The binder covers two helical stretches, a short strand and neighboring loops on a YafO family toxin from a type II toxin-antitoxin system of Rhodoferax sp.

Target sequence: MKVHVTSQLSAQLLAVSQHAESVLVRKFTEWKSGPDDGHYWFSQNKRGDDCLLFHVHLIPNNEPAARREWDRLWRGPPVRPWRRRSDRYLLYADGKRHGYLLIALLEDPGAHDLWQPLNRKMLEDFVVVADNFDFNGSVP

Starting nanobody: EVQLVESGGGQVETGGSLRLSCQASGSMSNPDLFAWFRQRPGKEREFVATIGPSGRPITYGSSVKGRFTISRDNAKSTVYLQMNSLKPEDTAVYYCYAVKGDLKSWGQGTQVTVSS

Predicted structure:
Amino acid sequence: MKVHVTSQLSAQLLAVSQHAESVLVRKFTEWKSGPDDGHYWFSQNKRGDDCLLFHVHLIPNNEPAARREWDRLWRGPPVRPWRRRSDRYLLYADGKRHGYLLIALLEDPGAHDLWQPLNRKMLEDFVVVADNFDFNGSVP
Amino acid sequence: EVQLVESGGGQVETGGSLRLSCQASGSMSNPDLFAWFRQRPGKEREFVATIGPSGRPITYGSSVKGRFTISRDNAKSTVYLQMNSLKPEDTAVYYCYAVKGDLKSWGQGTQVTVSS
Repeated sequence: MKVHVTSQLSAQLLAVSQHAESVLVRKFTEWKSGPDDGHYWFSQNKRGDDCLLFHVHLIPNNEPAARREWDRLWRGPPVRPWRRRSDRYLLYADGKRHGYLLIALLEDPGAHDLWQPLNRKMLEDFVVVADNFDFNGSVP
Repeated sequence: EVQLVESGGGQVETGGSLRLSCQASGSMSNPDLFAWFRQRPGKEREFVATIGPSGRPITYGSSVKGRFTISRDNAKSTVYLQMNSLKPEDTAVYYCYAVKGDLKSWGQGTQVTVSS
């Protein structure tokens, strides 16, 4: 499984640590190698659209109350099909034979604002990145 | 030799605005990406914003989202950071960062001080 990272996301992750990118790639690979609800860091709440750009809810970082709820739901009984929710997104593309491309990390709070009409240009920019990766494997 | 030169730092009151600039020269002209980082006193370096080669995509750190705007002018090989609604916690040294191909470069930093 190949996992690529955009230069902009690589730059953002420098502020976290010199290892942050490799850790994120490893965790993403673990998640994609198992069931959608089987990883502590990720909760995919949206099911298949014909959209080229994917997003996944990430473990909360800047919202302690959201993090406590995330942890409660993770440890909860398996008969609860609830997906954990957060306001922290990883945007990525599935390029099929090209692998995956990690495009952007929208930190909490405020990742949900991506869907507001005033952010349409930002969303379209990320869709173009995903589309190019799917088409020809381009990693910007 | 590659050089990034920041300007526009200074002192401003809470609620005020500043505009930072960073010009890339030489082999770093019109880089593939510009970014702004900051380091607050006694804290680790923090991501502020990044911008791609055509002025897109743009991503912000959560603490500045909605208050700061990154932009670039490719005719001048310059990135800008418009900082509005400034708070004392925005006091930091702000660093310009750029990547072009394999080249990566940091500016020297410009001090921003927001007084109560």

Numbering runs sequentially along each chain, not by an antibody scheme. All structures and outcomes here are computed, so each verdict reflects a predicted interface rather than a laboratory measurement. Mutations are always in the binder, and the residues they touch are the target's.

## Candidate 1

Q: In CDR2, R56 forms a salt bridge with target D125, while I58 and T59 graze target F126. What do R56H, I58L and T59D do?

A: The candidate scores far below the start, with no reliable pose. Losing the charge pair or placing a carboxylate beside hydrophobic residues may be responsible.

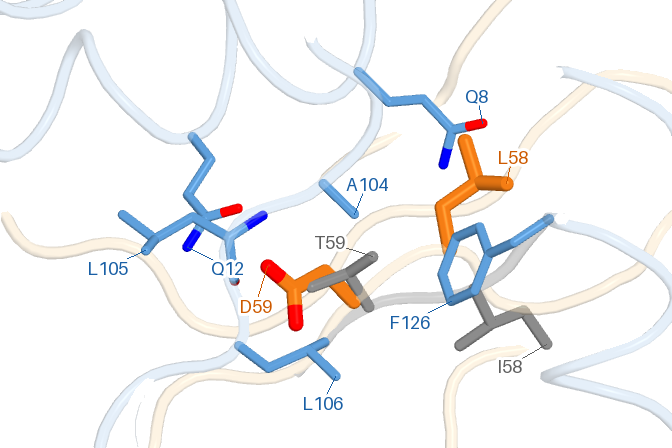
T59D and I58L near target Q8, Q12 and F126, with old side chains gray, new ones orange and target residues blue. Only one of the repeated predictions is pictured each time, with dashes for its possible hydrogen bonds; the discussion ignores those that don't recur across predictions.

## Candidate 2

Q: CDR2 residues I51, G52 and I58 each brush target Q8. How do I51V, G52Y and I58L fare?

A: They are predicted to be advantageous and become part of the running best. Y52 hydrogen-bonds to the backbone of target Q8 and rests against Q8 and P140. Binder P57 and T59 gain packing on target V129 and F126, respectively, so the benefit may be shared.

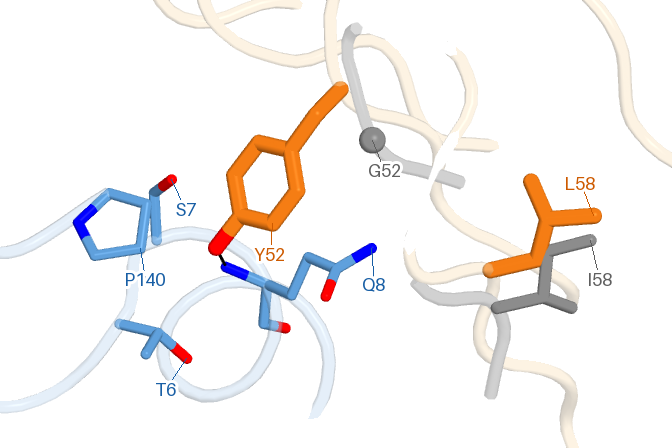
G52Y and I58L with target S7, Q8 and P140.

## Candidate 3

Q: Y52 touches target Q8 and P140, R56 pairs with D125, and Y97 in CDR3 covers A11 and L14. What follows Y52N, R56G and Y97D?

A: The modelled interaction gets much weaker. The pose changes, N52 and G56 have no lasting contacts, and D97 only grazes target P78. Removing two rings and a salt bridge probably leaves too little anchoring.

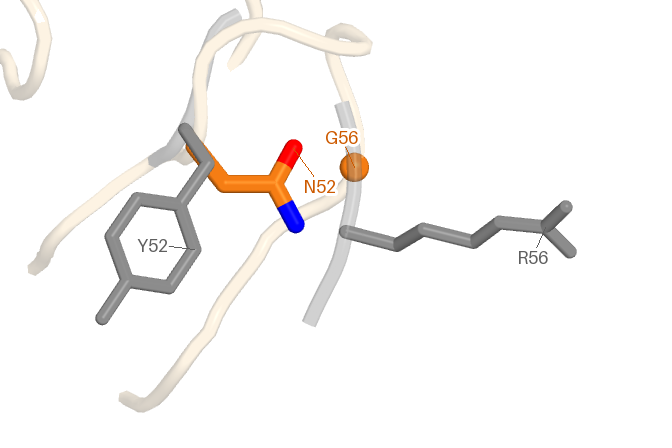
Y52N and R56G on the binder.

## Candidate 4

Q: P57 in CDR2 lies against target F126 and V129, its backbone hydrogen-bonded to Q8. Y97 meets target A11 and L14. What about P57I with Y97V?

A: The pair is expected to hurt badly. No dependable pose emerges, suggesting that hydrophobicity alone cannot replace the shape of one or both rings.

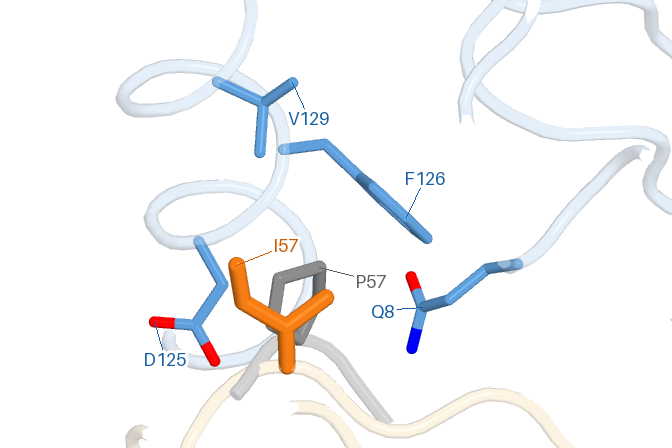
P57I beside target Q8, D125, F126 and V129.

## Candidate 5

Q: In CDR2, P53 has no consistent contact and L58 skims target Q8 and F126. What comes of P53A and L58I?

A: This candidate scores above the running best and replaces it. A53 stays out of contact, while I58 also brushes target M122. Binder P57 gains packing on D125, T59 on Q8, and framework S62 hydrogen-bonds to the backbone of target D108. The loop may settle more favorably.

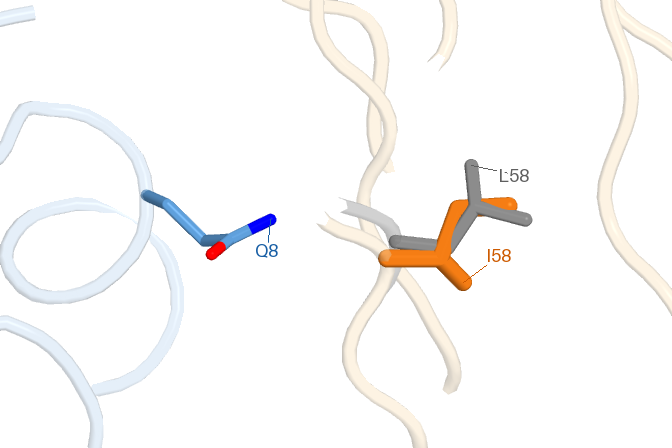
L58I next to target Q8.

## Candidate 6

Q: L33 in CDR1 rests on target S7 and Q8, P57 on D125, F126 and V129, and T59 on Q8. How do L33F, P57W and T59V compare?

A: They are predicted to be very damaging, leaving the binder without a clear placement. The larger aromatics may crowd the target's helices.

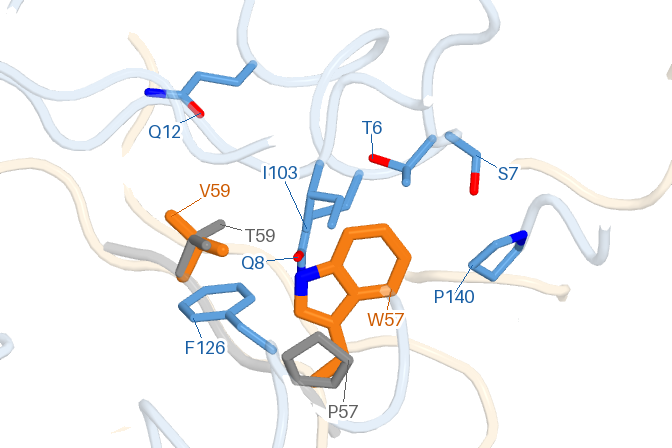
P57W and T59V near target Q8, Q12, I103 and F126.

## Candidate 7

Q: L33, Y52 and P57 all contact target Q8. What happens with L33I, Y52W and P57S?

A: The result scores far below the running best, and its pose is uncertain. Serine lacks proline's rigidity and nonpolar surface, a plausible cause that cannot be separated from the other mutations.

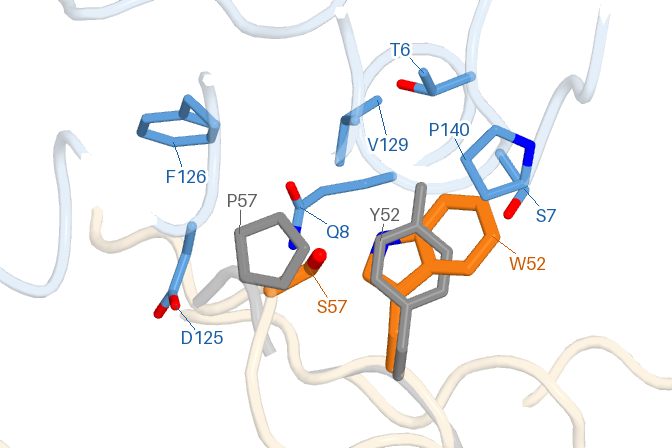
Y52W and P57S with target Q8, F126, V129 and P140.

## Candidate 8

Q: L33 sits against target S7 and Q8, while V51 makes no persistent contact. What is the effect of L33I and V51I?

A: The modelled interaction gets weaker. I33 packs only against target S7, I51 grazes Q8, and binder T59 loses its packing there. A looser fit around Q8 may explain the decline.

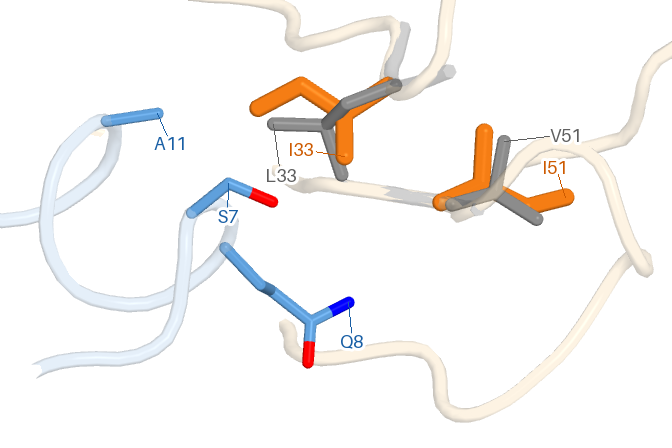
L33I and V51I beside target S7, Q8 and A11.

## Candidate 9

Q: V51 lacks a steady partner, whereas Y52 and P57 both hydrogen-bond with target Q8. Where do V51I, Y52G and P57N lead?

A: They are expected to hurt severely, and no convincing pose forms. Polar asparagine may be a poor match for target F126 and V129, though its effect is not isolated.

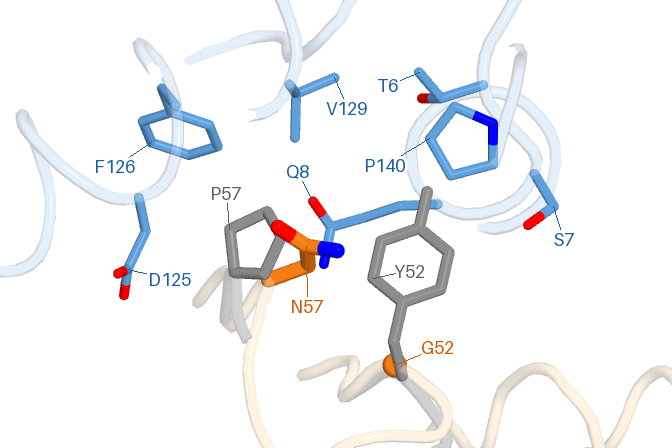
P57N and Y52G near target Q8, F126, V129 and P140.

## Candidate 10

Q: Y52 contacts target Q8 and P140, and R56 pairs with target D125 close to the positive K121. What do Y52I and R56S change?

A: The modelled interaction becomes far weaker. I52 keeps only the packing on Q8, and S56 hardly reaches D125. Binder P57 and T59 also shed contacts, so several losses probably add up.

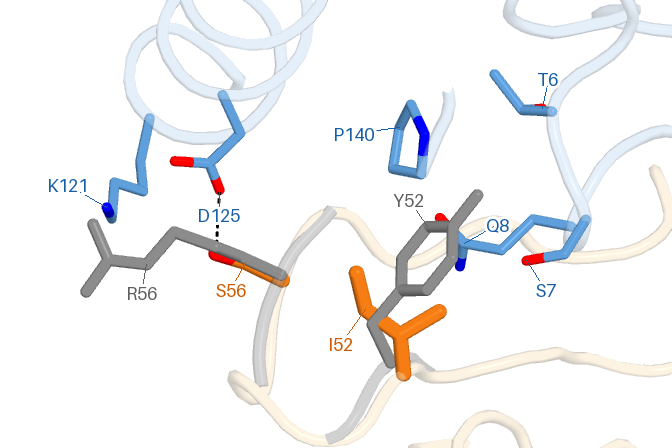
Y52I and R56S with target Q8, K121, D125 and P140.

## Candidate 11

Q: P57 nestles against target D125, F126 and V129, and T59 against Q8. How does P57V with T59S perform?

A: It scores far below the running best, without a trustworthy pose. Valine cannot constrain the backbone as proline does, and serine lacks threonine's methyl group; either could loosen CDR2.

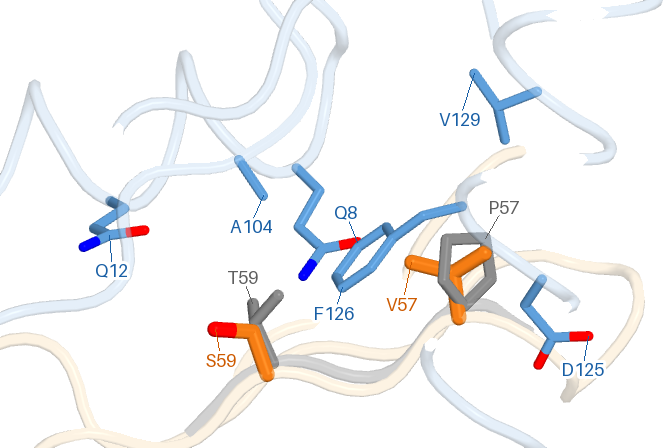
P57V and T59S beside target Q8, Q12, F126 and V129.

## Candidate 12

Q: L33 touches target S7 and Q8, and Y52 touches Q8 and P140. What results from L33I and Y52G?

A: The modelled interaction gets stronger, making this the running best. I33 keeps both contacts, G52 merely brushes Q8, and binder P57 gains packing there. Several other contacts vanish, including binder T50's hydrogen bond to Q8, so the contacts do not readily explain the gain.

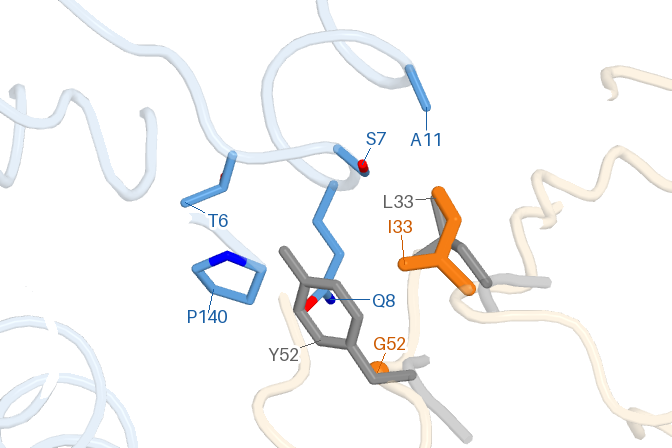
L33I and Y52G near target S7, Q8, A11 and P140.

## Candidate 13

Q: I33 lies on target S7 and Q8, and I58 lightly meets M122 and F126. What about I33Y and I58W?

A: Together they are predicted to be highly damaging. No firm pose is found, perhaps because one or both sites lack room for a large ring.

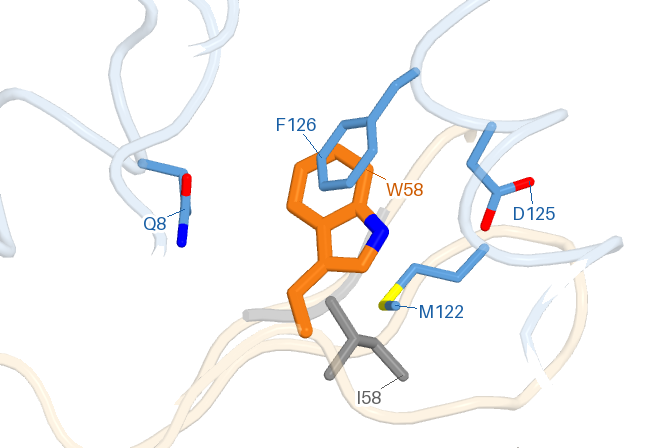
I58W with target Q8, M122, D125 and F126.

## Candidate 14

Q: G52 grazes target Q8, T59 skims the strand from A104 to L106, and Y97 covers A11 and L14. How do G52E, T59S and Y97L fare?

A: They score far below the running best and leave the pose unresolved. New charge near Q8 or reduced packing from the smaller side chains could contribute.

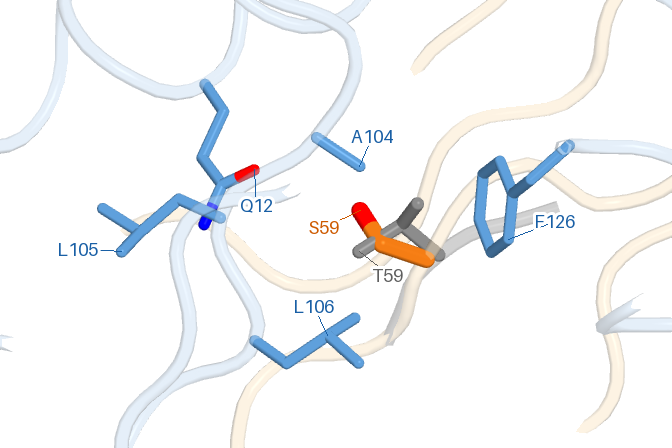
T59S beside target Q12, A104, L105, L106 and F126.

## Candidate 15

Q: I33 meets target S7 and Q8, A53 has no regular partner, and P57 meets Q8, F126 and V129. What follows I33L, A53K and P57F?

A: The combination is expected to hurt greatly. Yet F57 adds packing on target T6 and I103 and a backbone hydrogen bond to D125, while contacts at 33 and 53 are unchanged. Framework K65 loses its salt bridge to target D113, hinting that local gains disturb the wider fit.

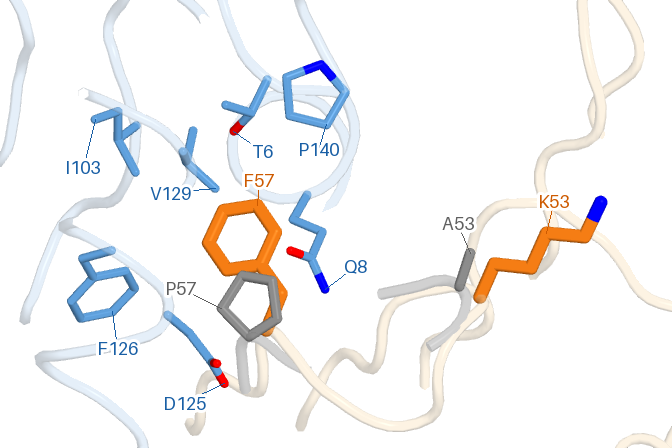
P57F and A53K near target T6, Q8, I103, D125 and F126.

## Candidate 16

Q: R56 bridges to target D125 near K121, and I58 brushes M122 and F126. What do R56T and I58V do?

A: They are predicted to be tolerated, scoring about level with the running best, which stays. T56 and P57 pack against target D125, and V58 makes only light contacts. Packing and relief of repulsion from K121 may offset the lost salt bridge.

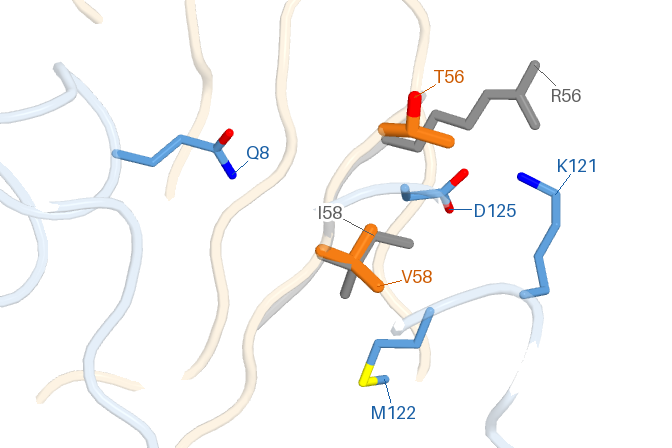
R56T and I58V with target Q8, K121, M122 and D125.

## Candidate 17

Q: I33 and P57 press against target Q8, which G52 just reaches. How do I33T, G52Q and P57W compare?

A: The modelled interaction gets much weaker, with no credible pose. Replacing compact proline with tryptophan is one likely problem, though the other mutations may contribute.

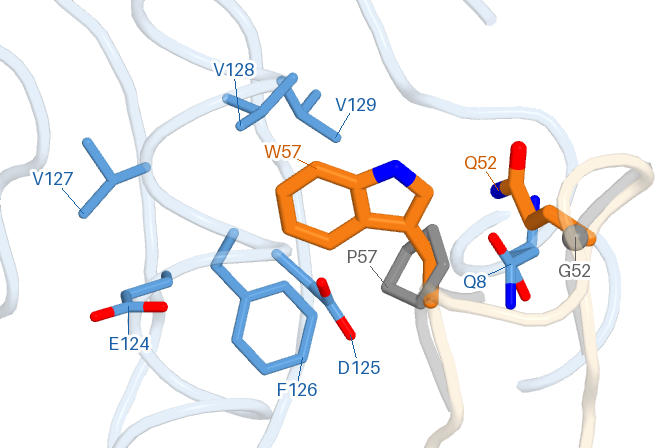
P57W and G52Q beside target Q8, D125, F126 and V129.

## What the predictions favor

Candidate 12 is the overall best and scores far above the start, from which it differs by L33I, I51V and P53A.

Final sequence: EVQLVESGGGQVETGGSLRLSCQASGSMSNPDIFAWFRQRPGKEREFVATVGASGRPITYGSSVKGRFTISRDNAKSTVYLQMNSLKPEDTAVYYCYAVKGDLKSWGQGTQVTVSS

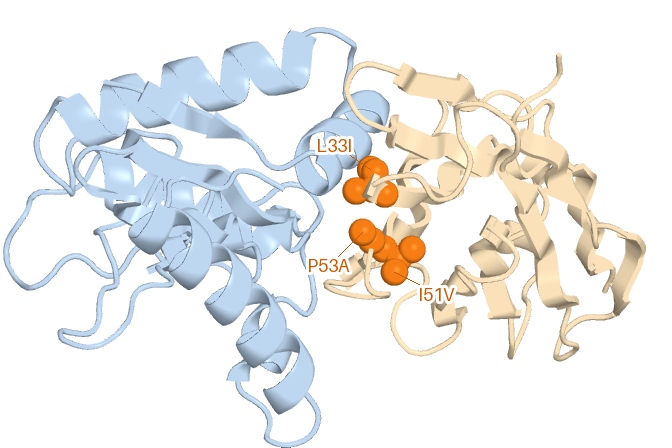
The final complex, with the target pale blue, the binder pale orange and side chains that differ from the start as orange spheres.

The predictions favor largely nonpolar cover for the target's first helix: binder I33 on S7 and Q8, T50 on Q8, and the aromatics F37, F47 and Y97 across A11, Q12, L14 and A15. Polar framework residues, never varied here, engage the neighboring stretch, with S62 bonding to the backbone of target D108 and K65 pairing with D113.

In CDR2, they favor proline at 57, spanning target Q8, F126 and V129. Every candidate replacing binder P57, T59 or Y97 scores far lower, although none changes these residues alone. Position 56 appears to need a side chain that packs against target D125, either arginine or threonine. Position 58 accepts medium-sized aliphatic residues, and 52 needs no side chain. The predictions disfavor combinations that put aromatics at 33, 57 or 58, or acidic residues at 52, 59 or 97.